# Reading a nanobody interface on an ArsR-type protein

The target is a bacterial HTH ArsR-type domain-containing protein: MTKKIAKSSKQTKEIYQRNAEIYKLLANPIRLEILDILKDREVSLDELSERVGIRKPNTSQHLAILRYLKVVTVRKEGQKAFYKIVDKRITEPSKILQKLWGNKSF

The starting binder is a 116-residue nanobody: QVQLQESGGGLVQAGGSLRLSCVASGRTLGITEDVWFRQAPGKERKFVAAIVGSSTNYAESVKGRFTISRDNAKNTVHLQMNSLKPEDTAVYYCHSFVFPTRGEYWGKGTQVTVSS

A model of the two together, with the target as the first chain:
């Protein structure tokens, strides 16, 4: 009992550490916008770049971070790249924050 | 305009160390997110490490071997690379994102080659 409880508590702290690492890399307005764009369908690099309003190389670098997190996948067709969100539920925290704070300033 | 310049790359034997620097010329306003990526020939550019303030992230393949740090007085980001492996061979790029202006800057890269 006591040893099992202590091991469970250590595993719980490791979950917080892992989640914090994910949150840190998601804490970028460009990456949050990319995920919101991808929540409904697969999108090309060209379209993503146009919609977020930054050049393709910069967009690709943000996508490399999202792929590292395994929240986005890529499909290649020749020289074109298409991106898809792995699970759109990753966008739910942003929706919750919008409902709580909306357009309020901090 | 802010310009980023990487330096510190080179040829090193496996097990060796290198220290990369990314120097920003010009004034940086606000907090930055600084990221190192690497790209091996014929491969996609991959995340290596990131820093925002005192908060750091590392790719699993480099944890415990690489350390990212920032010297705000010199507008410089460093990547200390220890226990280098041939798999670390790549061009290393720095990228900087500035809060809240959303300015983005990147350099041309520095080559790191790790021989067996």
């Amino acid at each position: 009992m006591t040893k099992k409880i202590a091991k469970s508590s250590k595993q719980t702290k490791e979950i917080y550490q892992r989640n914090a690492e994910i949150y840190k890399l998601l804490a970028n307005p460009i990456r949050l916008e990319i995920l919101d764009i991808l929540k409904d369908r697969e999108v090309s690099l060209d379209e993503l770049s146009e919609r977020v309003g930054i050049r393709k190389p910069n967009t690709s670098q943000h996508l490399a971070i999202l792929r590292y997190l395994k929240v986005v996948t890529v499909r290649k067709e020749g020289q074109k790249a298409f991106y898809k969100i792995v699970d759109k539920r990753i966008t739910e925290p942003s929706k919750i924050l919008q409902k709580l704070w909306g357009n309020k300033s901090f | 305009q802010v310009q980023l310049q990487e330096s510190g790359g080179g040829l090193v034997q496996a097990g060796g160390s290198l220290r990369l620097s990314c120097v920003a010329s010009g004034r940086t306003l606000g907090i930055t997110e600084d990221v190192w990526f690497r790209q091996a020939p014929g491969k996609e550019r991959k995340f290596v490490a990131a820093i925002v303030g005192s908060s750091t992230n590392y790719a699993e393949s480099v944890k415990g071997r690489f350390t990212i740090s920032r010297d705000n007085a010199k507008n410089t980001v460093h990547l200390q690379m220890n226990s280098l492996k041939p798999e670390d061979t790549a061009v290393y790029y720095c990228h900087s994102f500035v809060f809240p202006t959303r300015g983005e800057y990147w350099g041309k890269g520095t080559q790191v080659t790790v021989s067996s």

The site is mostly helical. The nanobody's CDR2 meets target Glu21, Lys24, Leu25 and Tyr68, CDR1 reaches Asn28 and Arg31, and CDR3 lies against Pro29, Ile30 and His62. Framework residues cover target Gln61, Ala64 and Ile65. Numbering is sequential along each chain, without an antibody scheme.

The structures and the effect of each substitution are computed rather than measured. Each variant makes one change to the best design so far, called the reference.

## Ser55 to Thr

Ser55 to Thr, in CDR2, is likely a wash. Serine only grazes target Lys24, while threonine hydrogen-bonds to it and packs against both it and Glu21. Binder Thr56 and Asn57 each lose a hydrogen bond, however, which may cancel the benefit.

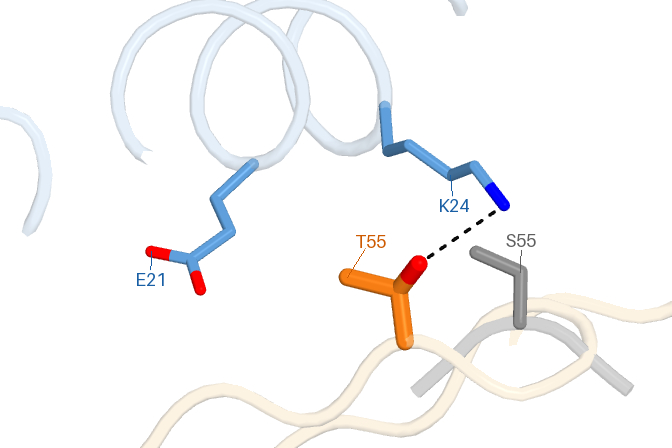
Ser55 to Thr beside target Glu21 and Lys24, with the old side chain gray, the new one orange and target residues blue. Here and below, any dashes link polar atoms that lie close in one sampled model; the text goes by what most predictions agree on, which may be fewer bonds.

## Asn57 to Arg

When it comes to Asn57 to Arg, also in CDR2, predicted binding gets much worse. Asparagine hydrogen-bonds to the backbone of target Glu21 and rests on Lys24 and Leu25. Arginine yields no reliable complex, perhaps because a long, positive side chain fits poorly beside Lys24.

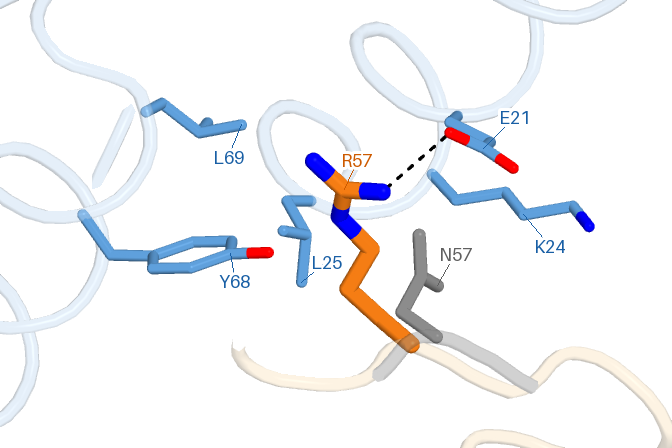
Asn57 to Arg with target Glu21, Lys24, Leu25, Tyr68 and Leu69.

## Tyr58 to Asp

The predicted binding call for Tyr58 to Asp is no change. This CDR2 position hydrogen-bonds to target Tyr68 through its backbone, and aspartate does the same, suggesting the ring is dispensable.

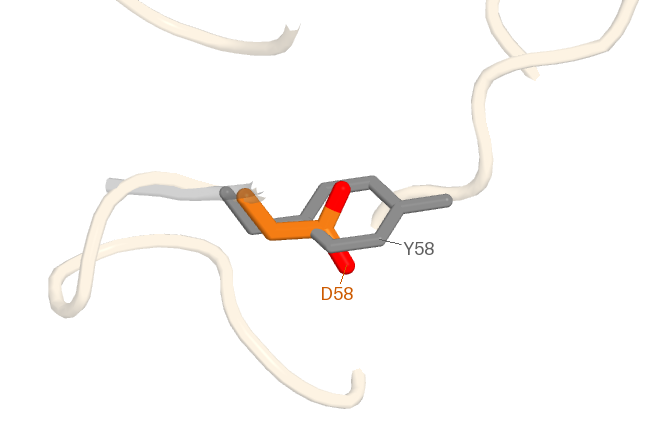
Tyr58 to Asp, with no target residue close enough to be drawn.

## Asn57 to Tyr

With Asn57 changed to Tyr, binding would probably improve. Tyrosine keeps the hydrogen bond to target Glu21's backbone and the contact with Leu25, and exchanges packing on Lys24 for packing on Glu21 and Tyr68. A broad ring with a polar tip seems to suit this partly hydrophobic patch, even though binder Glu33 and Thr56 lose hydrogen bonds. This variant becomes the reference.

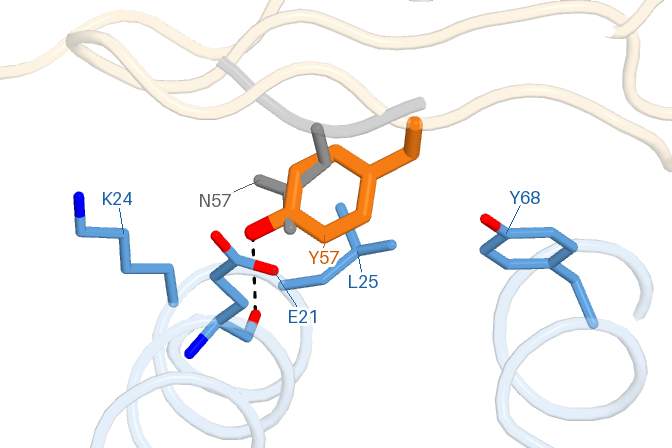
Asn57 to Tyr with target Glu21, Lys24, Leu25 and Tyr68.

## Ser55 to Val

Ser55 to Val is likely a major setback. In the current reference, serine hydrogen-bonds to target Lys24, and with valine no dependable pose emerges. Valine is shaped like threonine, which was tolerated in the starting design, so the missing hydroxyl is a plausible cause.

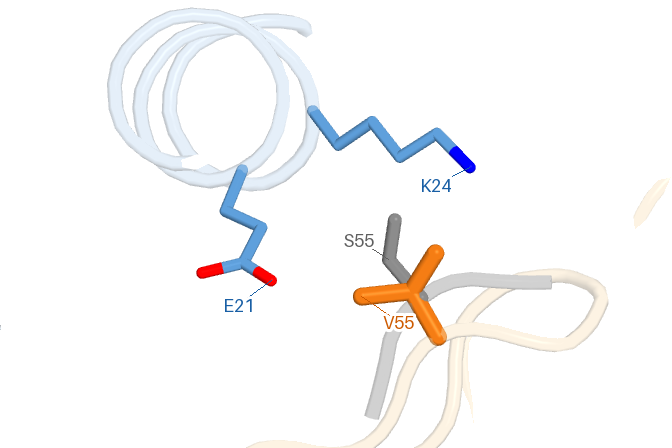
Ser55 to Val beside target Glu21 and Lys24.

## Tyr57 to Gly

For Tyr57 to Gly, predicted binding falls sharply, and the nanobody cannot be placed with confidence. Glycine removes the side chain that spans target Glu21, Leu25 and Tyr68, and it may also loosen the loop.

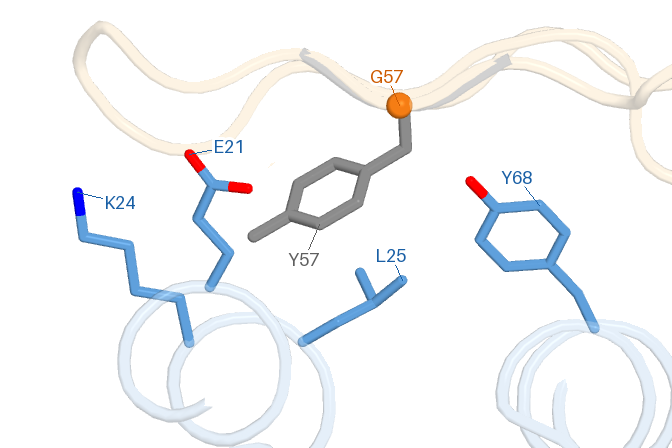
Tyr57 to Gly, laid onto the earlier design's pose, with target Glu21, Lys24, Leu25 and Tyr68.

## Tyr58 to Ile

The computed verdict on Tyr58 to Ile is no change. The backbone hydrogen bond to target Tyr68 survives, as it does with aspartate, so side-chain polarity appears to matter little here.

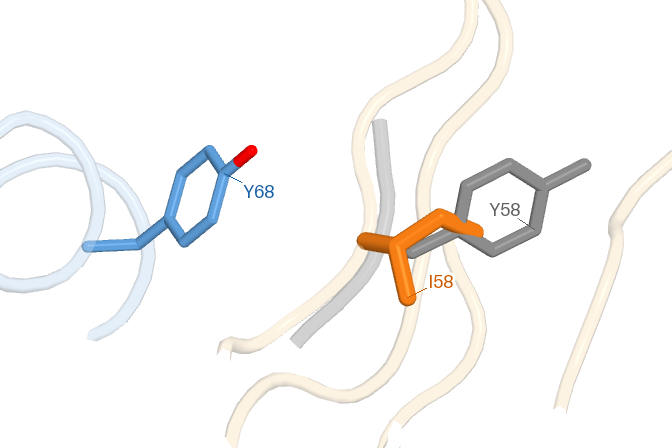
Tyr58 to Ile near target Tyr68.

## Glu104 to His

If CDR3's Glu104 became His, binding would probably be stronger. Histidine preserves glutamate's hydrogen bond to target His62 and adds packing against target Ile54 and Asn58, so a compact polar ring may fill this spot better. Elsewhere, binder Glu33 regains its hydrogen bond to target Asn28, while binder Arg102 loses a salt bridge to the target's own Glu33. His104 joins Tyr57 in the reference.

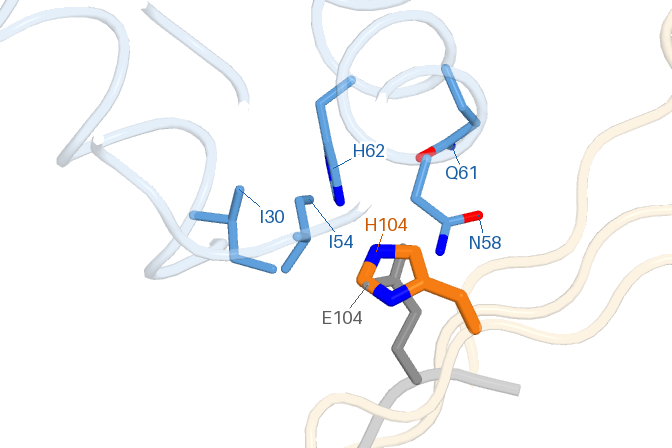
Glu104 to His among target Ile30, Ile54, Asn58, Gln61 and His62.

## His104 to Phe

His104 to Phe is likely a large step backward. Phenylalanine packs against target Ile30, Ile54 and His62, but leaves Asn58 and cannot hydrogen-bond to His62. Glutamate and histidine both make that bond, which suggests that extra hydrophobic contact cannot replace it.

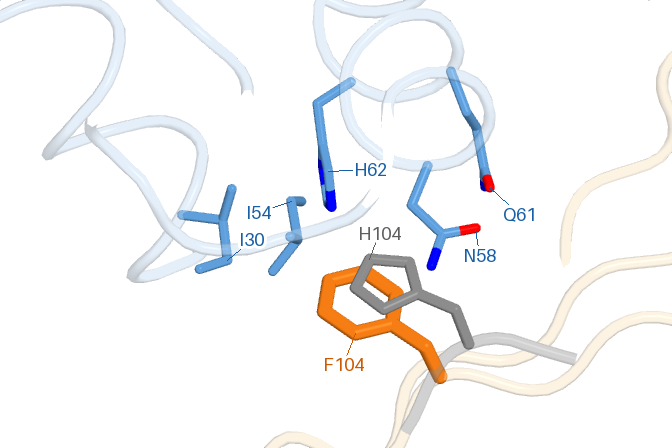
His104 to Phe among target Ile30, Ile54, Asn58, Gln61 and His62.

## Tyr57 to Val

As for Tyr57 to Val, modelled binding gets worse. Valine touches target Lys24 and Leu25 but gives up Tyr68 and the hydrogen bond to Glu21's backbone, and binder Ser55 loses its bond to Lys24. A short, nonpolar side chain seems to do only part of tyrosine's job.

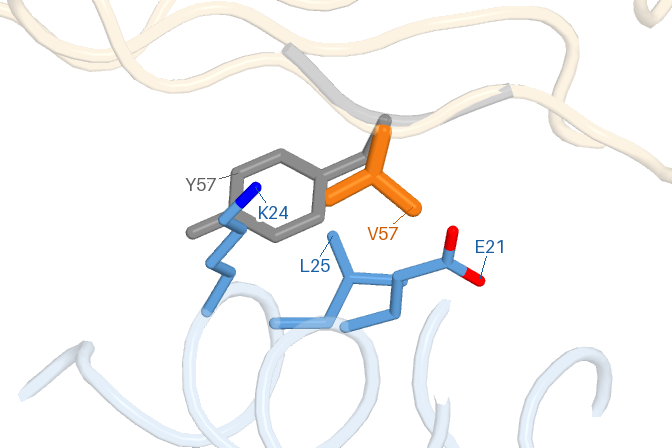
Tyr57 to Val, with the old binder laid onto the new pose, beside target Glu21, Lys24 and Leu25.

## Glu33 to Asp

The predicted call for binder Glu33 to Asp, in CDR1, is a heavy loss. Glutamate forms a salt bridge with target Arg31 and a hydrogen bond with Asn28, whereas aspartate gives no trustworthy complex. The charge is unchanged, so being one carbon shorter may put those partners out of reach.

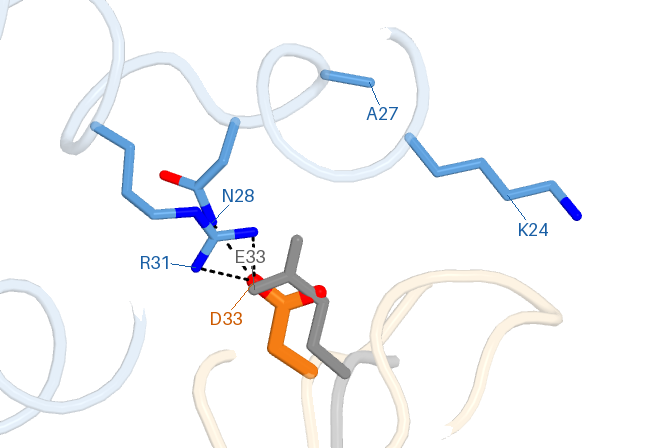
Glu33 to Asp with target Lys24, Ala27, Asn28 and Arg31.

## Tyr58 to Pro

If Tyr58 were replaced by Pro, binding would probably improve. The contacts do not explain this, since both residues make the same backbone hydrogen bond to target Tyr68. Proline restricts the backbone and might steady the neighboring Tyr57. It is carried forward with Tyr57 and His104.

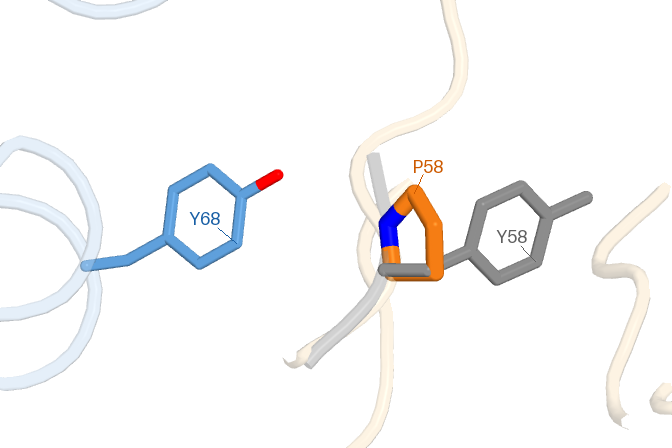
Tyr58 to Pro near target Tyr68.

## Ser54 to Val

Ser54 to Val, in CDR2, likely makes no difference. Both side chains only brush target Lys24, so this hydroxyl appears to have little role at the interface.

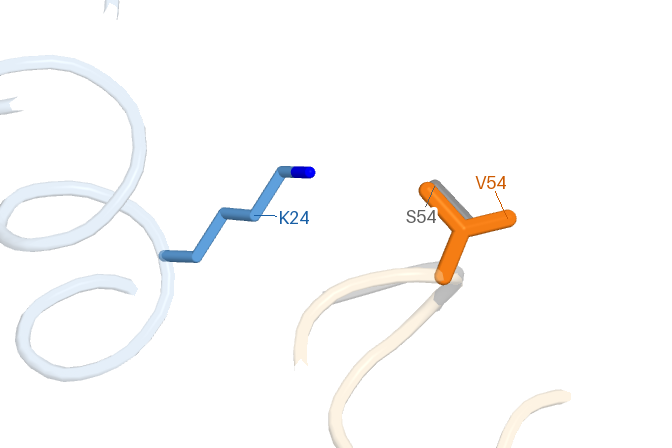
Ser54 to Val near target Lys24.

## Pro58 to Trp

With Pro58 to Trp, predicted binding gets worse. Tryptophan makes only glancing contact with target Tyr68 and loses the backbone hydrogen bond that every other residue tried here keeps. Its bulk, or the removal of proline's constraint, may shift the loop.

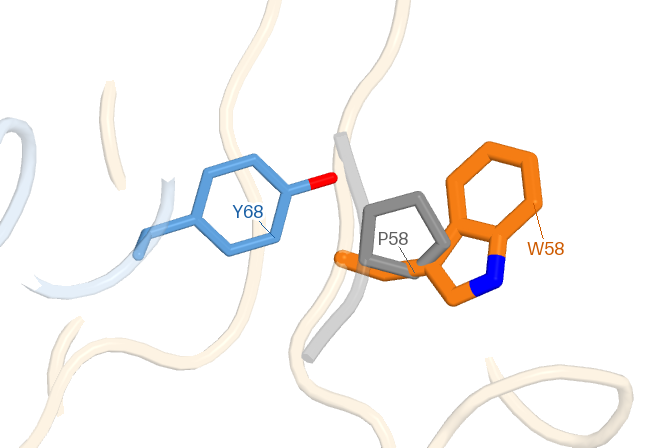
Pro58 to Trp near target Tyr68.

## Ser55 to Asp

The expected result of Ser55 to Asp is a loss of binding strength. Serine now hydrogen-bonds to both target Glu21 and Lys24. Aspartate forms a salt bridge with Lys24 but puts negative charge close to Glu21, and that repulsion may outweigh the attraction. A neutral hydroxyl can partner either charge.

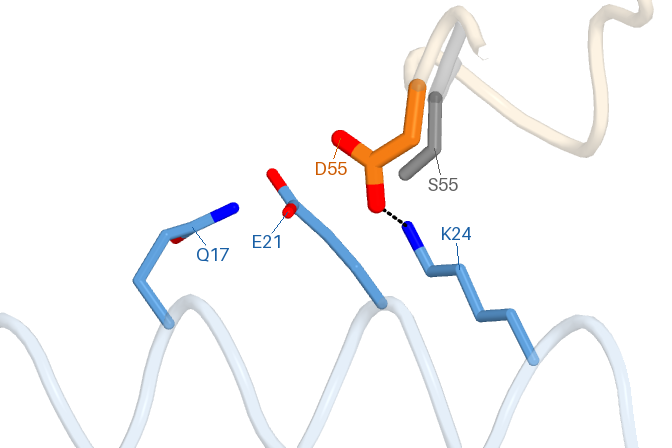
Ser55 to Asp with target Gln17, Glu21 and Lys24.

## Phe97 to Arg

If CDR3's Phe97 became Arg, binding would probably be badly compromised. The phenyl ring lies against target Asn28, Ile30 and His62, and arginine leaves no credible pose. A flexible, charged side chain is presumably a poor cover for hydrophobic Ile30.

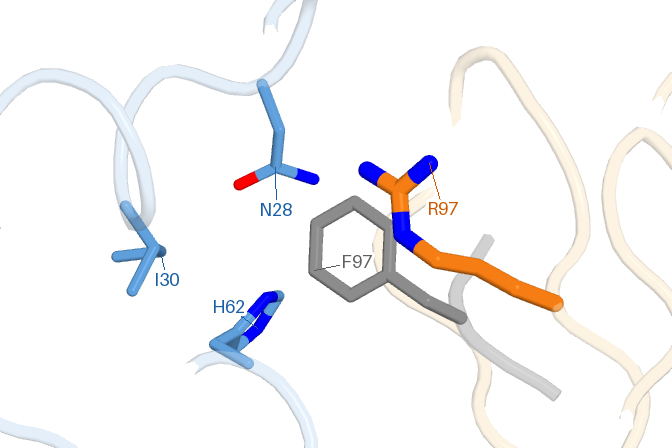
Phe97 to Arg with target Asn28, Ile30 and His62.

## Tyr57 to His

Tyr57 to His is likely a severe setback. Histidine still packs against target Glu21, Leu25 and Tyr68, but lacks the hydrogen bonds tyrosine now makes to Glu21, including the one to its backbone. The shorter ring may not reach far enough, though the contacts do not explain why its predicted penalty is larger than valine's.

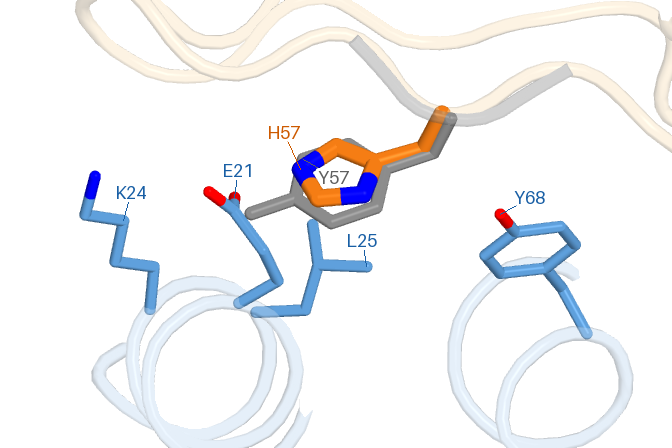
Tyr57 to His with target Glu21, Lys24, Leu25 and Tyr68.

## The final design

The best design combines Asn57 to Tyr, Tyr58 to Pro and Glu104 to His. It has a confidently modelled interface and is predicted to bind far better than the start.

Its sequence is: QVQLQESGGGLVQAGGSLRLSCVASGRTLGITEDVWFRQAPGKERKFVAAIVGSSTYPAESVKGRFTISRDNAKNTVHLQMNSLKPEDTAVYYCHSFVFPTRGHYWGKGTQVTVSS

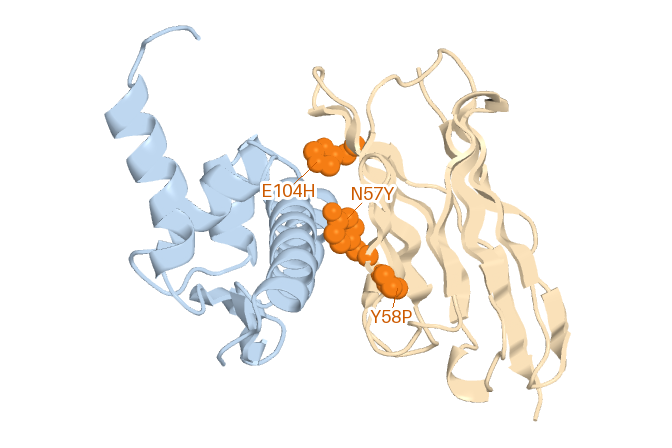
The whole final complex, with the target pale blue, the binder pale orange and side chains that differ from the start as orange spheres.

## What this target wants

The predictions favor side chains that combine a good fit with a well-placed polar group. In CDR2, that means tyrosine at binder position 57, covering target Leu25 and Tyr68 while hydrogen-bonding to Glu21, and a small hydroxyl residue at 55, beside Glu21 and Lys24. Proline does best at 58, while 54 accepts serine or valine.

In CDR1, they favor glutamate at 33, long enough to reach target Arg31 and Asn28. In CDR3, they favor phenylalanine at 97 against target Ile30, and histidine at 104 for both packing and a hydrogen bond to His62. Framework Phe37 and Phe47 pack around target Ala64, and Glu44 pairs with Lys76, though these positions were not varied.

The predictions argue against removing the hydrogen-bonding group at binder positions 55, 57 or 104, and against shortening Glu33. They also disfavor aspartate at 55, histidine at 57, tryptophan at 58 and arginine at 57 or 97.